# Reading a minibinder interface on a TrkA-family protein

A phenylalanine on a beta strand lies at the center of this site on the target, a bacterial TrkA-family potassium uptake system protein. An 85-residue minibinder pairs one of its own strands with that strand and lays a helix across the neighboring surface.

Target sequence: MRSKSVLVIGLGRFGTSIVETLWKNGAEVIAIDNNPEAVDAVKDKTSAAFVGDATVHKVLEGIGAQYADTAIVTFGEHFEPSVLCVASLVRMRVREVIARAATDRQADILRAVGAARVIQLETEMGRRIGADITMPLAQDLLDLASHYRVVPWNAHGPLVGQTLAGSKIRQRYRINVLGVRPHTSKLPGDKPRLEAPTPDYVIRDGDTLLLVGDADDVSRFVAEVGG

Starting binder sequence: MIELRFPGNGFEVYINTGAPRHRQRRALRNMIMSTKMNIRSVVAALRAYANGELDLTDEEVEELKEAYDELMEDLEIIKAELAAV

The two are predicted to dock like this:
Amino acid sequence: MRSKSVLVIGLGRFGTSIVETLWKNGAEVIAIDNNPEAVDAVKDKTSAAFVGDATVHKVLEGIGAQYADTAIVTFGEHFEPSVLCVASLVRMRVREVIARAATDRQADILRAVGAARVIQLETEMGRRIGADITMPLAQDLLDLASHYRVVPWNAHGPLVGQTLAGSKIRQRYRINVLGVRPHTSKLPGDKPRLEAPTPDYVIRDGDTLLLVGDADDVSRFVAEVGG
Amino acid sequence: MIELRFPGNGFEVYINTGAPRHRQRRALRNMIMSTKMNIRSVVAALRAYANGELDLTDEEVEELKEAYDELMEDLEIIKAELAAV
Repeated sequence: MRSKSVLVIGLGRFGTSIVETLWKNGAEVIAIDNNPEAVDAVKDKTSAAFVGDATVHKVLEGIGAQYADTAIVTFGEHFEPSVLCVASLVRMRVREVIARAATDRQADILRAVGAARVIQLETEMGRRIGADITMPLAQDLLDLASHYRVVPWNAHGPLVGQTLAGSKIRQRYRINVLGVRPHTSKLPGDKPRLEAPTPDYVIRDGDTLLLVGDADDVSRFVAEVGG
Repeated sequence: MIELRFPGNGFEVYINTGAPRHRQRRALRNMIMSTKMNIRSVVAALRAYANGELDLTDEEVEELKEAYDELMEDLEIIKAELAAV
């Protein structure tokens, strides 16, 4: 099983946090920023760290951006540079291009240019904080579940063809299946909603299982079943 | 930590020698493949100019020749680093 290869473009606070998290979690990380000091700060948490201008197409080609599974453009405050980076990455056919946008309009434009996913960091965090303040019951659940994880897992390998009951996921790994999103092979982009798990549901290749359990148990399941 | 400068490609790079060797090798192999692609593009442009298919100024031709030389040097350095990993 090959770990994910991720290119992080921009090493401000957001980009640096992404690099550190990816590296800690075993991803192959490469990073680029114009500022040599920003690069120096993360170089030991990457396979390779580059000082260069990522808005220049040939620079992105030269660092091997086209070989990354995912590229993340982290410029929240610089819309024009973000568009240049995303356009270059899409032209290089990078499989997944993630971008950051400051506004809904900017996010719409970045999606139109070809970003697979656009993050509006300030809006998303504001909504999360507002929800946390106004939902005291959710805070009690967060405290109770501090070591529990809810993790989507794309079904593959030896569990395919087994029923949920027959797979013995709960007995073997002490984790539960909270829901199943069946893989639909007919219409790309149309995602079925999460369905309740039944014991007789037959696991199919490409189904998404929503796993709930202790973080260590979930990690052990992913490592043993081939991830 | 290995620090390399590639002015023709427009970047400097730190290769993390503390990272697993397969990650170091992959980064270097990717740079080799990209450098070879860039060399092919420069050669294609110079060939098209020579054939009269591309109209370039004398200055642009000289820039392409300089880019070719720098990319060839970069390629040899990257290959040497890969062999040493």

All structures here are computed, and each effect on binding reflects a model's judgment of the interface rather than a measurement. Each candidate makes one replacement in the parent, the best design up to that point, and is compared with it.

## The central strand and the helix

What does V13->F, in the binder's pairing strand, do to the design?

Prediction: The predicted effect is strongly negative. In the parent, V13 rests against the target's central phenylalanine, F50, but the candidate cannot be placed on the target with confidence. A likely reason is that a rigid ring needs more room than this position offers.

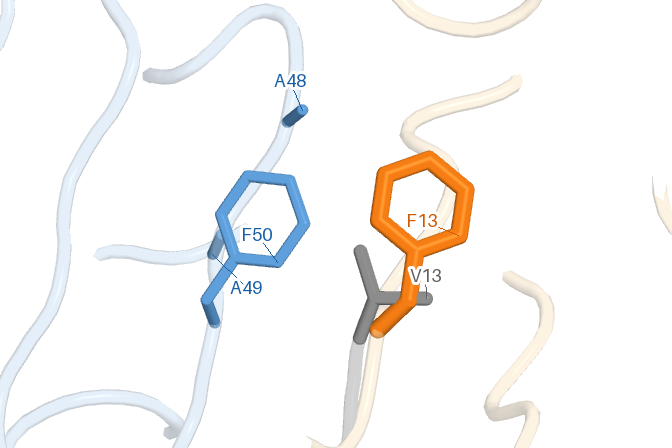
Binder V13->F near target A48, A49 and F50, with the old side chain in gray, the new one in orange and the target's residues in blue. Only one of the repeated predictions is pictured each time, with dashes for its possible hydrogen bonds; the discussion ignores those that don't recur across predictions.

How does S34->T, in the binder's first helix, fare?

Prediction: It is expected to hurt badly. Binder S34 lies against target G62 and hydrogen bonds to target Q66 and the backbone of E61, whereas threonine keeps only the G62 contact. Both side chains carry a hydroxyl, so the added methyl group may be crowding a close approach.

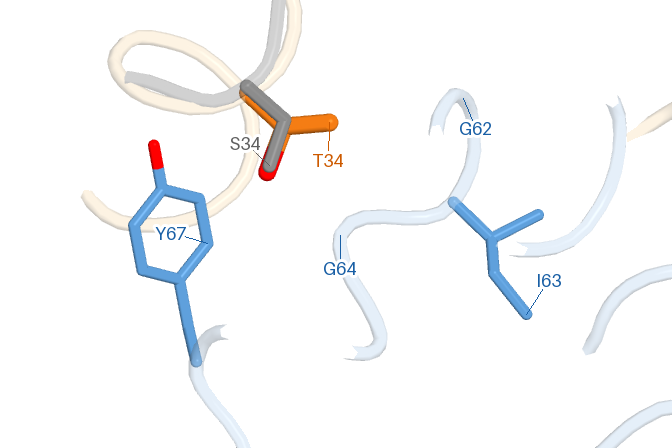
Binder S34->T beside target G62, I63, G64 and Y67, with the old binder laid onto the new pose.

What about S34->Q at the same helix position?

Prediction: The predicted effect is large and negative. Glutamine touches target E61 and G62 and still hydrogen bonds to Q66, but the bond to the E61 backbone is gone. Together with threonine, this suggests that side chains larger than serine fit poorly here, even when they find a polar partner.

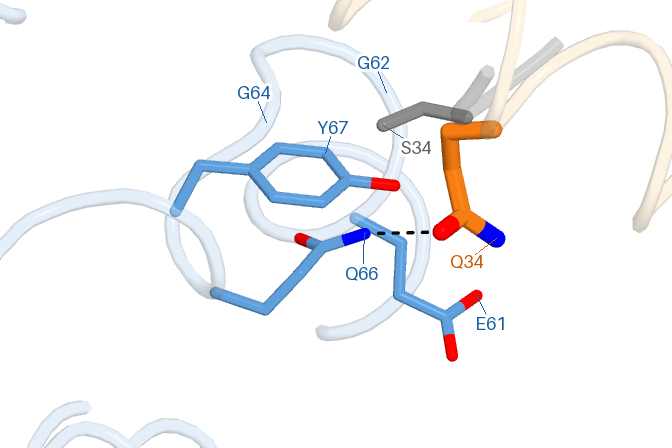
Binder S34->Q with target E61, G62, G64, Q66 and Y67.

## The loop and the near end of the helix

What follows from A19->R, in the binder loop after the pairing strand?

Prediction: This replacement is expected to hurt greatly. Binder A19 only grazes target W23, and with arginine no reliable arrangement of the complex emerges. A long, charged side chain may be hard to accommodate, though so faint an original contact explains little.

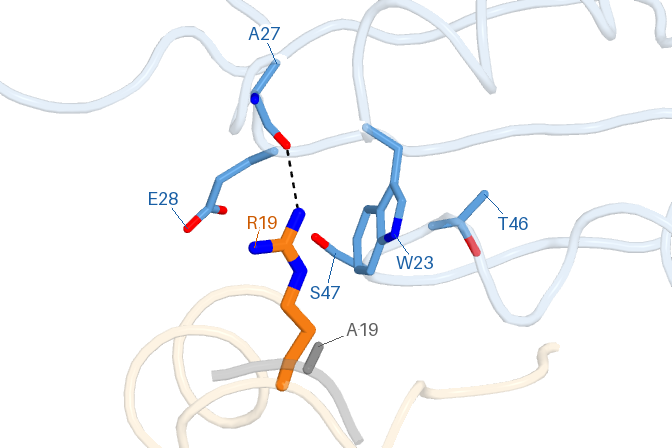
Binder A19->R near target W23, A27, E28, T46 and S47.

How does N16->E, earlier in that binder loop, compare with the parent?

Prediction: Its predicted effect is strongly negative. Binder N16 hydrogen bonds to the backbone of target D44 and T46, and it sits against target S47, pairing with it backbone to backbone. The glutamate candidate has no dependable placement. An asparagine amide can donate hydrogen bonds to backbone carbonyls and a carboxylate cannot, which may be part of the cost.

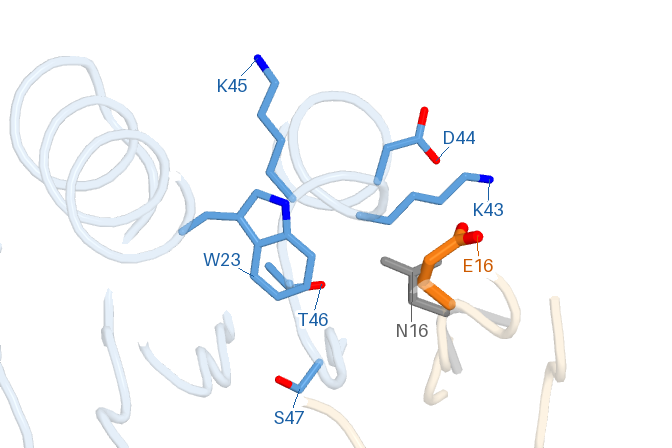
Binder N16->E with target W23 and the stretch from K43 to S47.

And if the binder replacement is N16->Q?

Prediction: Glutamine is also expected to hurt severely. The model cannot settle on a complex, so the parent's bonds to target D44, T46 and S47 have no clear counterpart. Glutamine retains the amide but, like glutamate, is one carbon longer, suggesting that reach matters here.

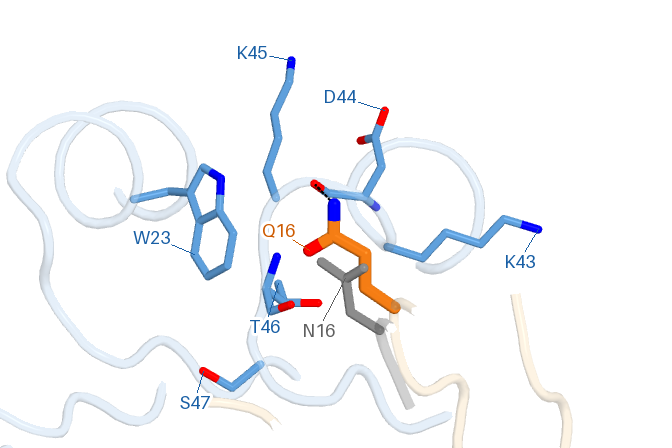
Binder N16->Q near target K43, D44, T46 and S47.

What is the effect of R23->H, early in the binder's first helix?

Prediction: The predicted effect is positive, and this candidate becomes the parent. Arginine touches target E28 and hydrogen bonds to the backbone of target G26 and A27. Histidine gives up those bonds, stays against E28, and both touches and hydrogen bonds to target S47. The compact polar ring may reinforce the spot that binder N16 already holds.

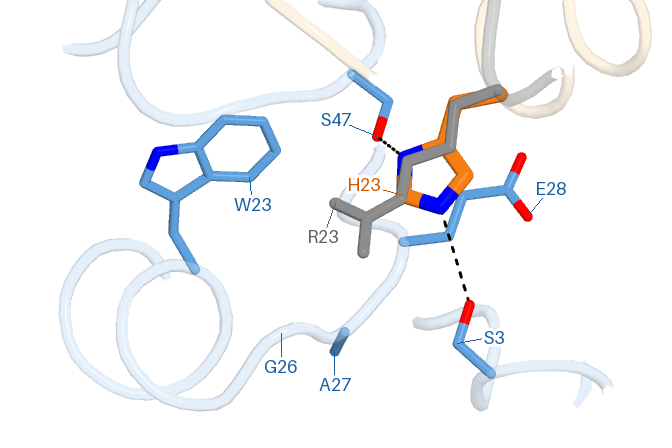
Binder R23->H among target S3, W23, G26, A27, E28 and S47.

## Along the pairing strand

With H23 in place, what does G10->L do near the start of the binder strand?

Prediction: The predicted effect is neutral, and the parent keeps glycine. Binder G10 brushes target V51, G52 and V59, while leucine leans on target K58. The position seems to have room for a side chain, but an added contact need not improve a design.

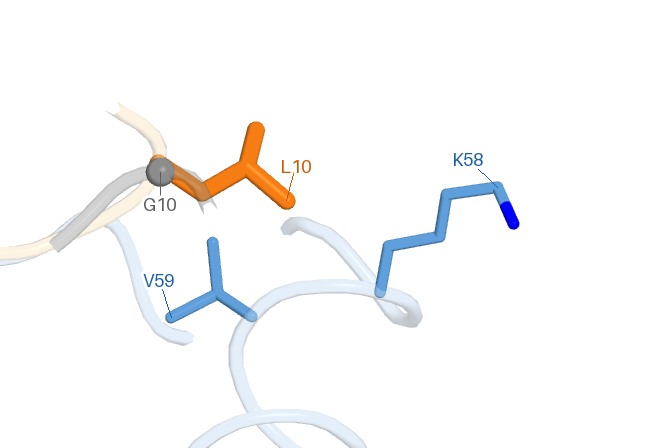
Binder G10->L beside target K58 and V59.

How does E12->Y, further along the binder strand, turn out?

Prediction: It is expected to help, and Y12 joins H23 in the parent. Both glutamate and tyrosine pair with target V51 through the backbone, but tyrosine also packs against that valine. Side chains alternate sides along a strand, so this one points away from the face that meets target F50. An aromatic ring probably covers the nonpolar V51 better than a carboxylate does.

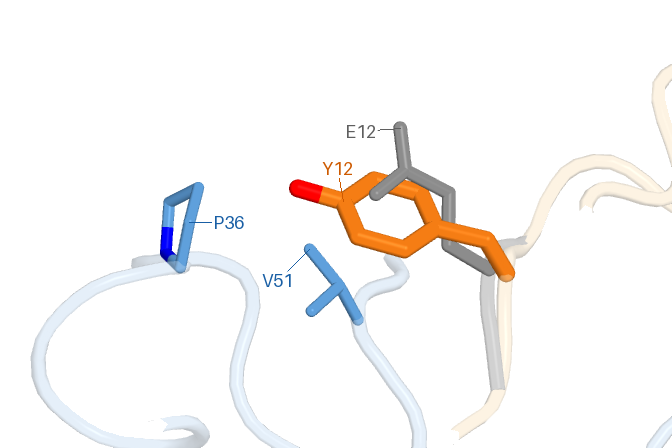
Binder E12->Y with target P36 and V51.

What happens with V13->W at the next binder position?

Prediction: A large negative effect is predicted. Tryptophan keeps valine's contact with target F50 and reaches target G62, and binder Y14 gains a contact with target A49. However, binder F11 loses target F50 and I63, and binder R26 loses its contact with target R2. The bulky ring appears to displace a neighbor from the hydrophobic patch, consistent with the phenylalanine result at this position.

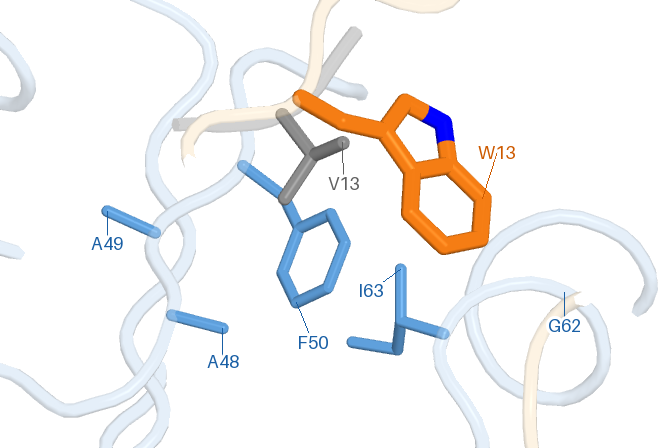
Binder V13->W near target A48, A49, F50, G62 and I63.

Where does F11->V, on the same face of the binder strand, leave the design?

Prediction: The replacement is expected to hurt. Binder F11 spans target F50, G62 and I63, whereas valine touches F50 and I63 but misses G62. Valine suits a strand, yet it probably fills this broader space less completely than the ring does.

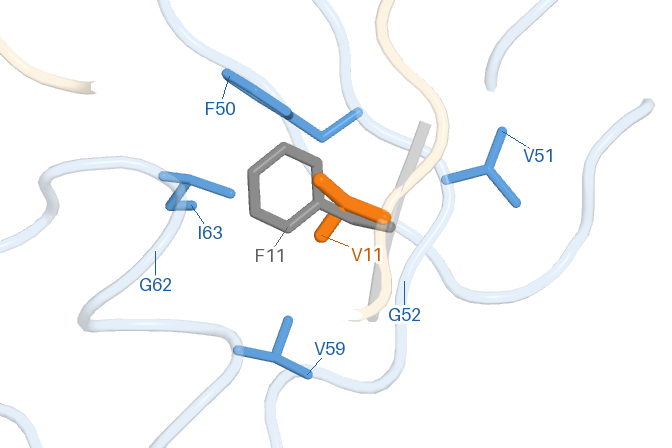
Binder F11->V with target F50, V59, G62 and I63.

What comes of Y14->F, which removes a hydroxyl from the binder strand?

Prediction: The predicted effect is negative. Either ring lies against target V39 and K43, and the backbone hydrogen bond with target A49 persists. These contacts do not explain the difference.

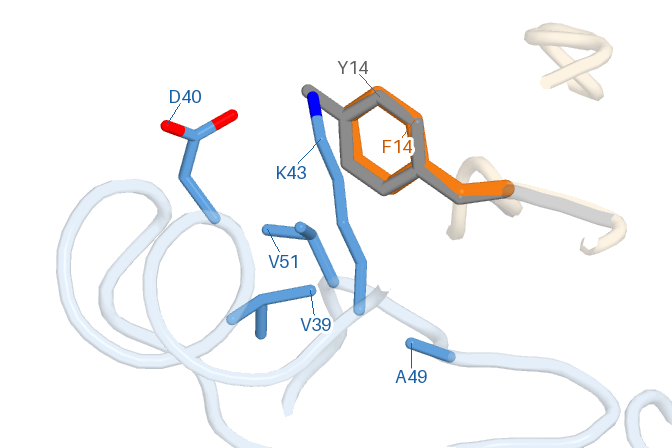
Binder Y14->F beside target V39, D40, K43, A49 and V51.

## Across the helix, loops and strand

How does M33->F, in the binder's first helix, affect the design?

Prediction: Phenylalanine is expected to hurt. Binder M33 rests on target Y67, while the new ring makes only glancing contact with it. Aromatic rings need a suitable geometry to pack together, and flexible methionine may adapt more easily to this tyrosine.

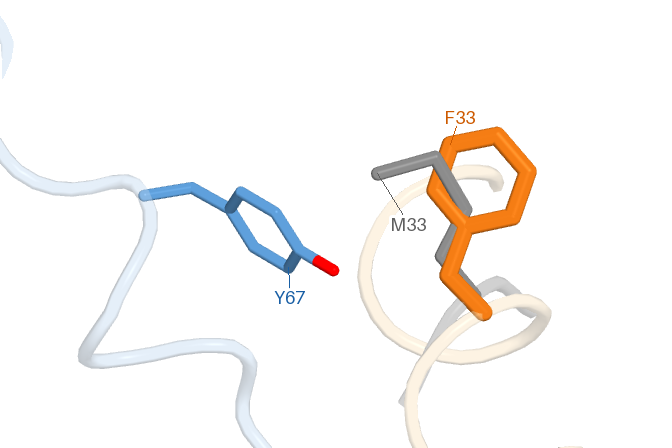
Binder M33->F next to target Y67.

What does the loop replacement N16->Q do in a binder that now carries H23 and Y12?

Prediction: Once again, the predicted effect is strongly negative. The parent's asparagine bonds to the backbone of target D44, T46 and S47, while the candidate's position on the target is uncertain. The gains elsewhere do not seem to relax the preference for the shorter amide.

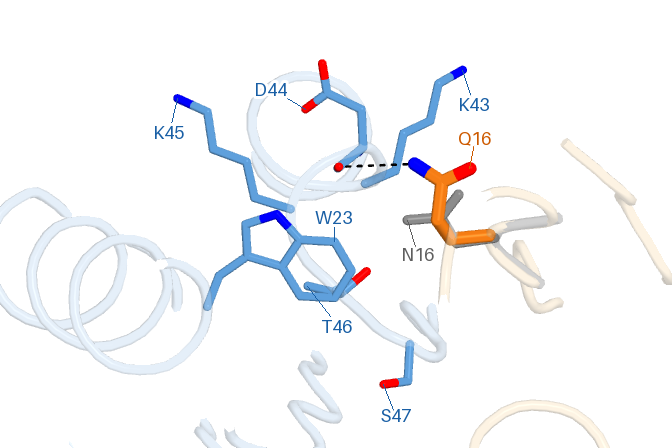
Binder N16->Q with target W23, K43, D44, K45, T46 and S47.

What is the outcome of V13->N in the binder's pairing strand?

Prediction: It is expected to hurt a great deal. Valine's contact with target F50 gives way to a complex that cannot be modelled reliably. Asparagine is close to valine in size but is polar and less inclined to form strands. Taken with the aromatic candidates, this suggests that the position needs a side chain both compact and nonpolar.

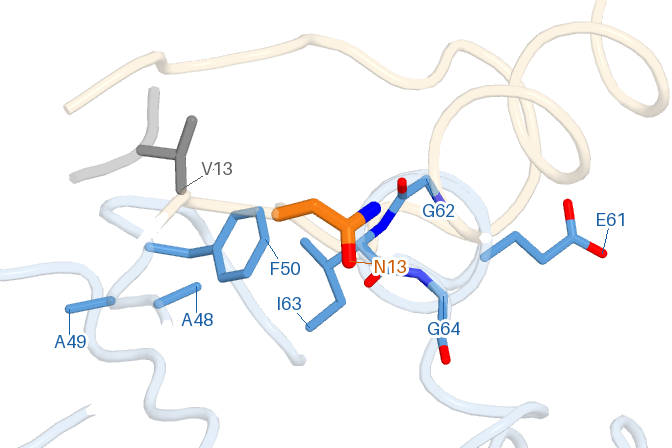
Binder V13->N near target A49, F50, G62 and I63, with the candidate laid onto the parent's pose.

How does N9->F, in the binder loop leading into the strand, fare?

Prediction: The predicted effect is negative. Binder N9 lightly touches target K58 and V59, and phenylalanine settles against target G62 instead. The contacts offer no clear cause, though asparagine readily adopts turn shapes that phenylalanine may resist.

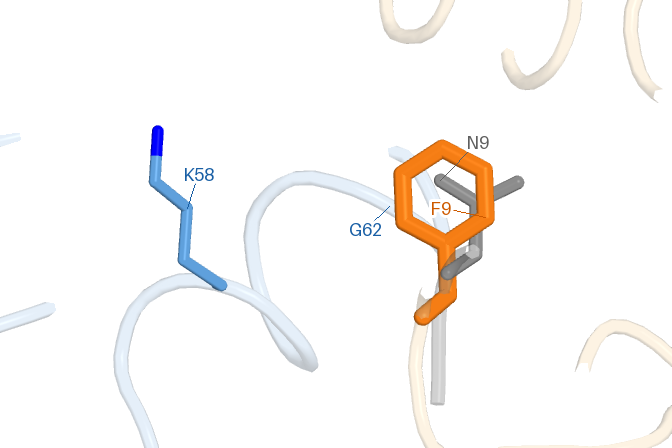
Binder N9->F with target K58 and G62.

What does S34->G, which removes a side chain from the binder helix, do?

Prediction: It is expected to help, and G34 is carried forward with H23 and Y12. Glycine gives up serine's hydrogen bonds to target E61 and Q66 and only skims E61 and G62. Relative to the parent, binder M31 gains contact with target I63, binder M37 meets target E61, and the backbone of binder G8 hydrogen bonds to target K58, while binder H23 loses a hydrogen bond to target S3.

Glycine usually destabilizes a helix, but here it may let the helix sit closer so that its neighbors engage. That reading also fits the poor results with the larger threonine and glutamine.

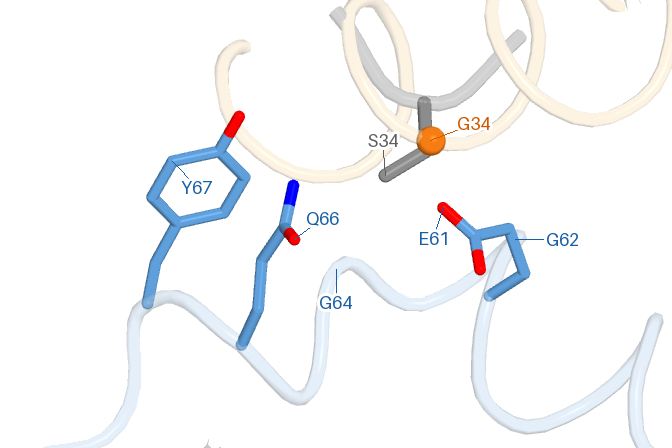
Binder S34->G beside target E61, G62, G64, Q66 and Y67.

In this parent, what is the effect of Y14->M in the binder strand?

Prediction: Essentially no change is expected, so tyrosine stays. Methionine preserves the contacts with target V39 and K43 and the backbone bond with A49. Nearby, binder A19 gains packing against target S47 as binder H23 loses it. Neither a ring nor a hydroxyl seems essential in this parent, which leaves the earlier phenylalanine result unexplained.

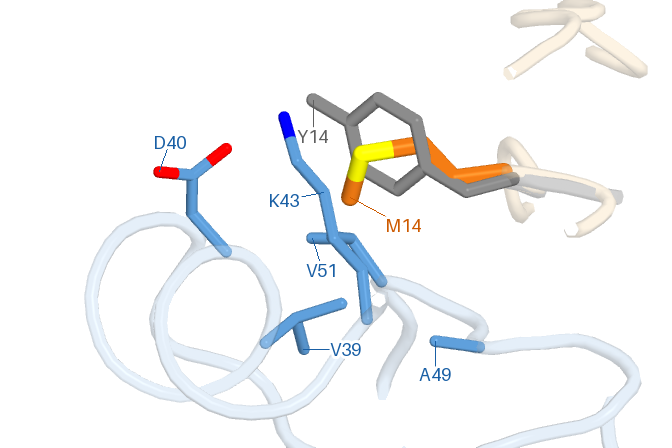
Binder Y14->M with target V39, D40, K43, A49 and V51.

## The whole interface

The best design combines R23->H, E12->Y and S34->G. Its predicted interface is confident and ranks far above that of the starting binder.

Final binder sequence: MIELRFPGNGFYVYINTGAPRHHQRRALRNMIMGTKMNIRSVVAALRAYANGELDLTDEEVEELKEAYDELMEDLEIIKAELAAV

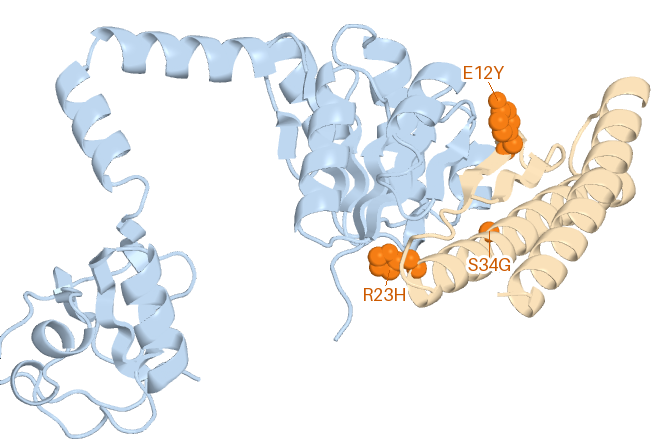
The final complex, with the target in pale blue, the binder in pale orange and the side chains that differ from the start as orange spheres.

The predictions favor a binder strand that pairs with the backbone of target A49 and V51 and presents well-sized side chains on both faces. Toward target F50, that means a large ring at binder position 11 and a compact, nonpolar valine at 13. On the other face, tyrosine at 12 covers target V51, and tyrosine or methionine at 14 meets target V39 and K43.

Around target S47, the predictions favor short polar groups, namely asparagine at binder position 16 and histidine at 23. Along the helix they favor glycine at 34, opposite target G62, with binder M31, M33 and M37 against target I63, Y67 and E61, respectively.

The largest predicted penalties come from bulk or polarity at binder position 13, a longer side chain at 16, arginine at 19, and side chains larger than serine at 34. Valine at 11 and phenylalanine at 9, 14 or 33 are also disfavored. Throughout, a side chain is best judged together with its neighbors, since its own contacts can grow while the predicted interface worsens, or shrink while it improves.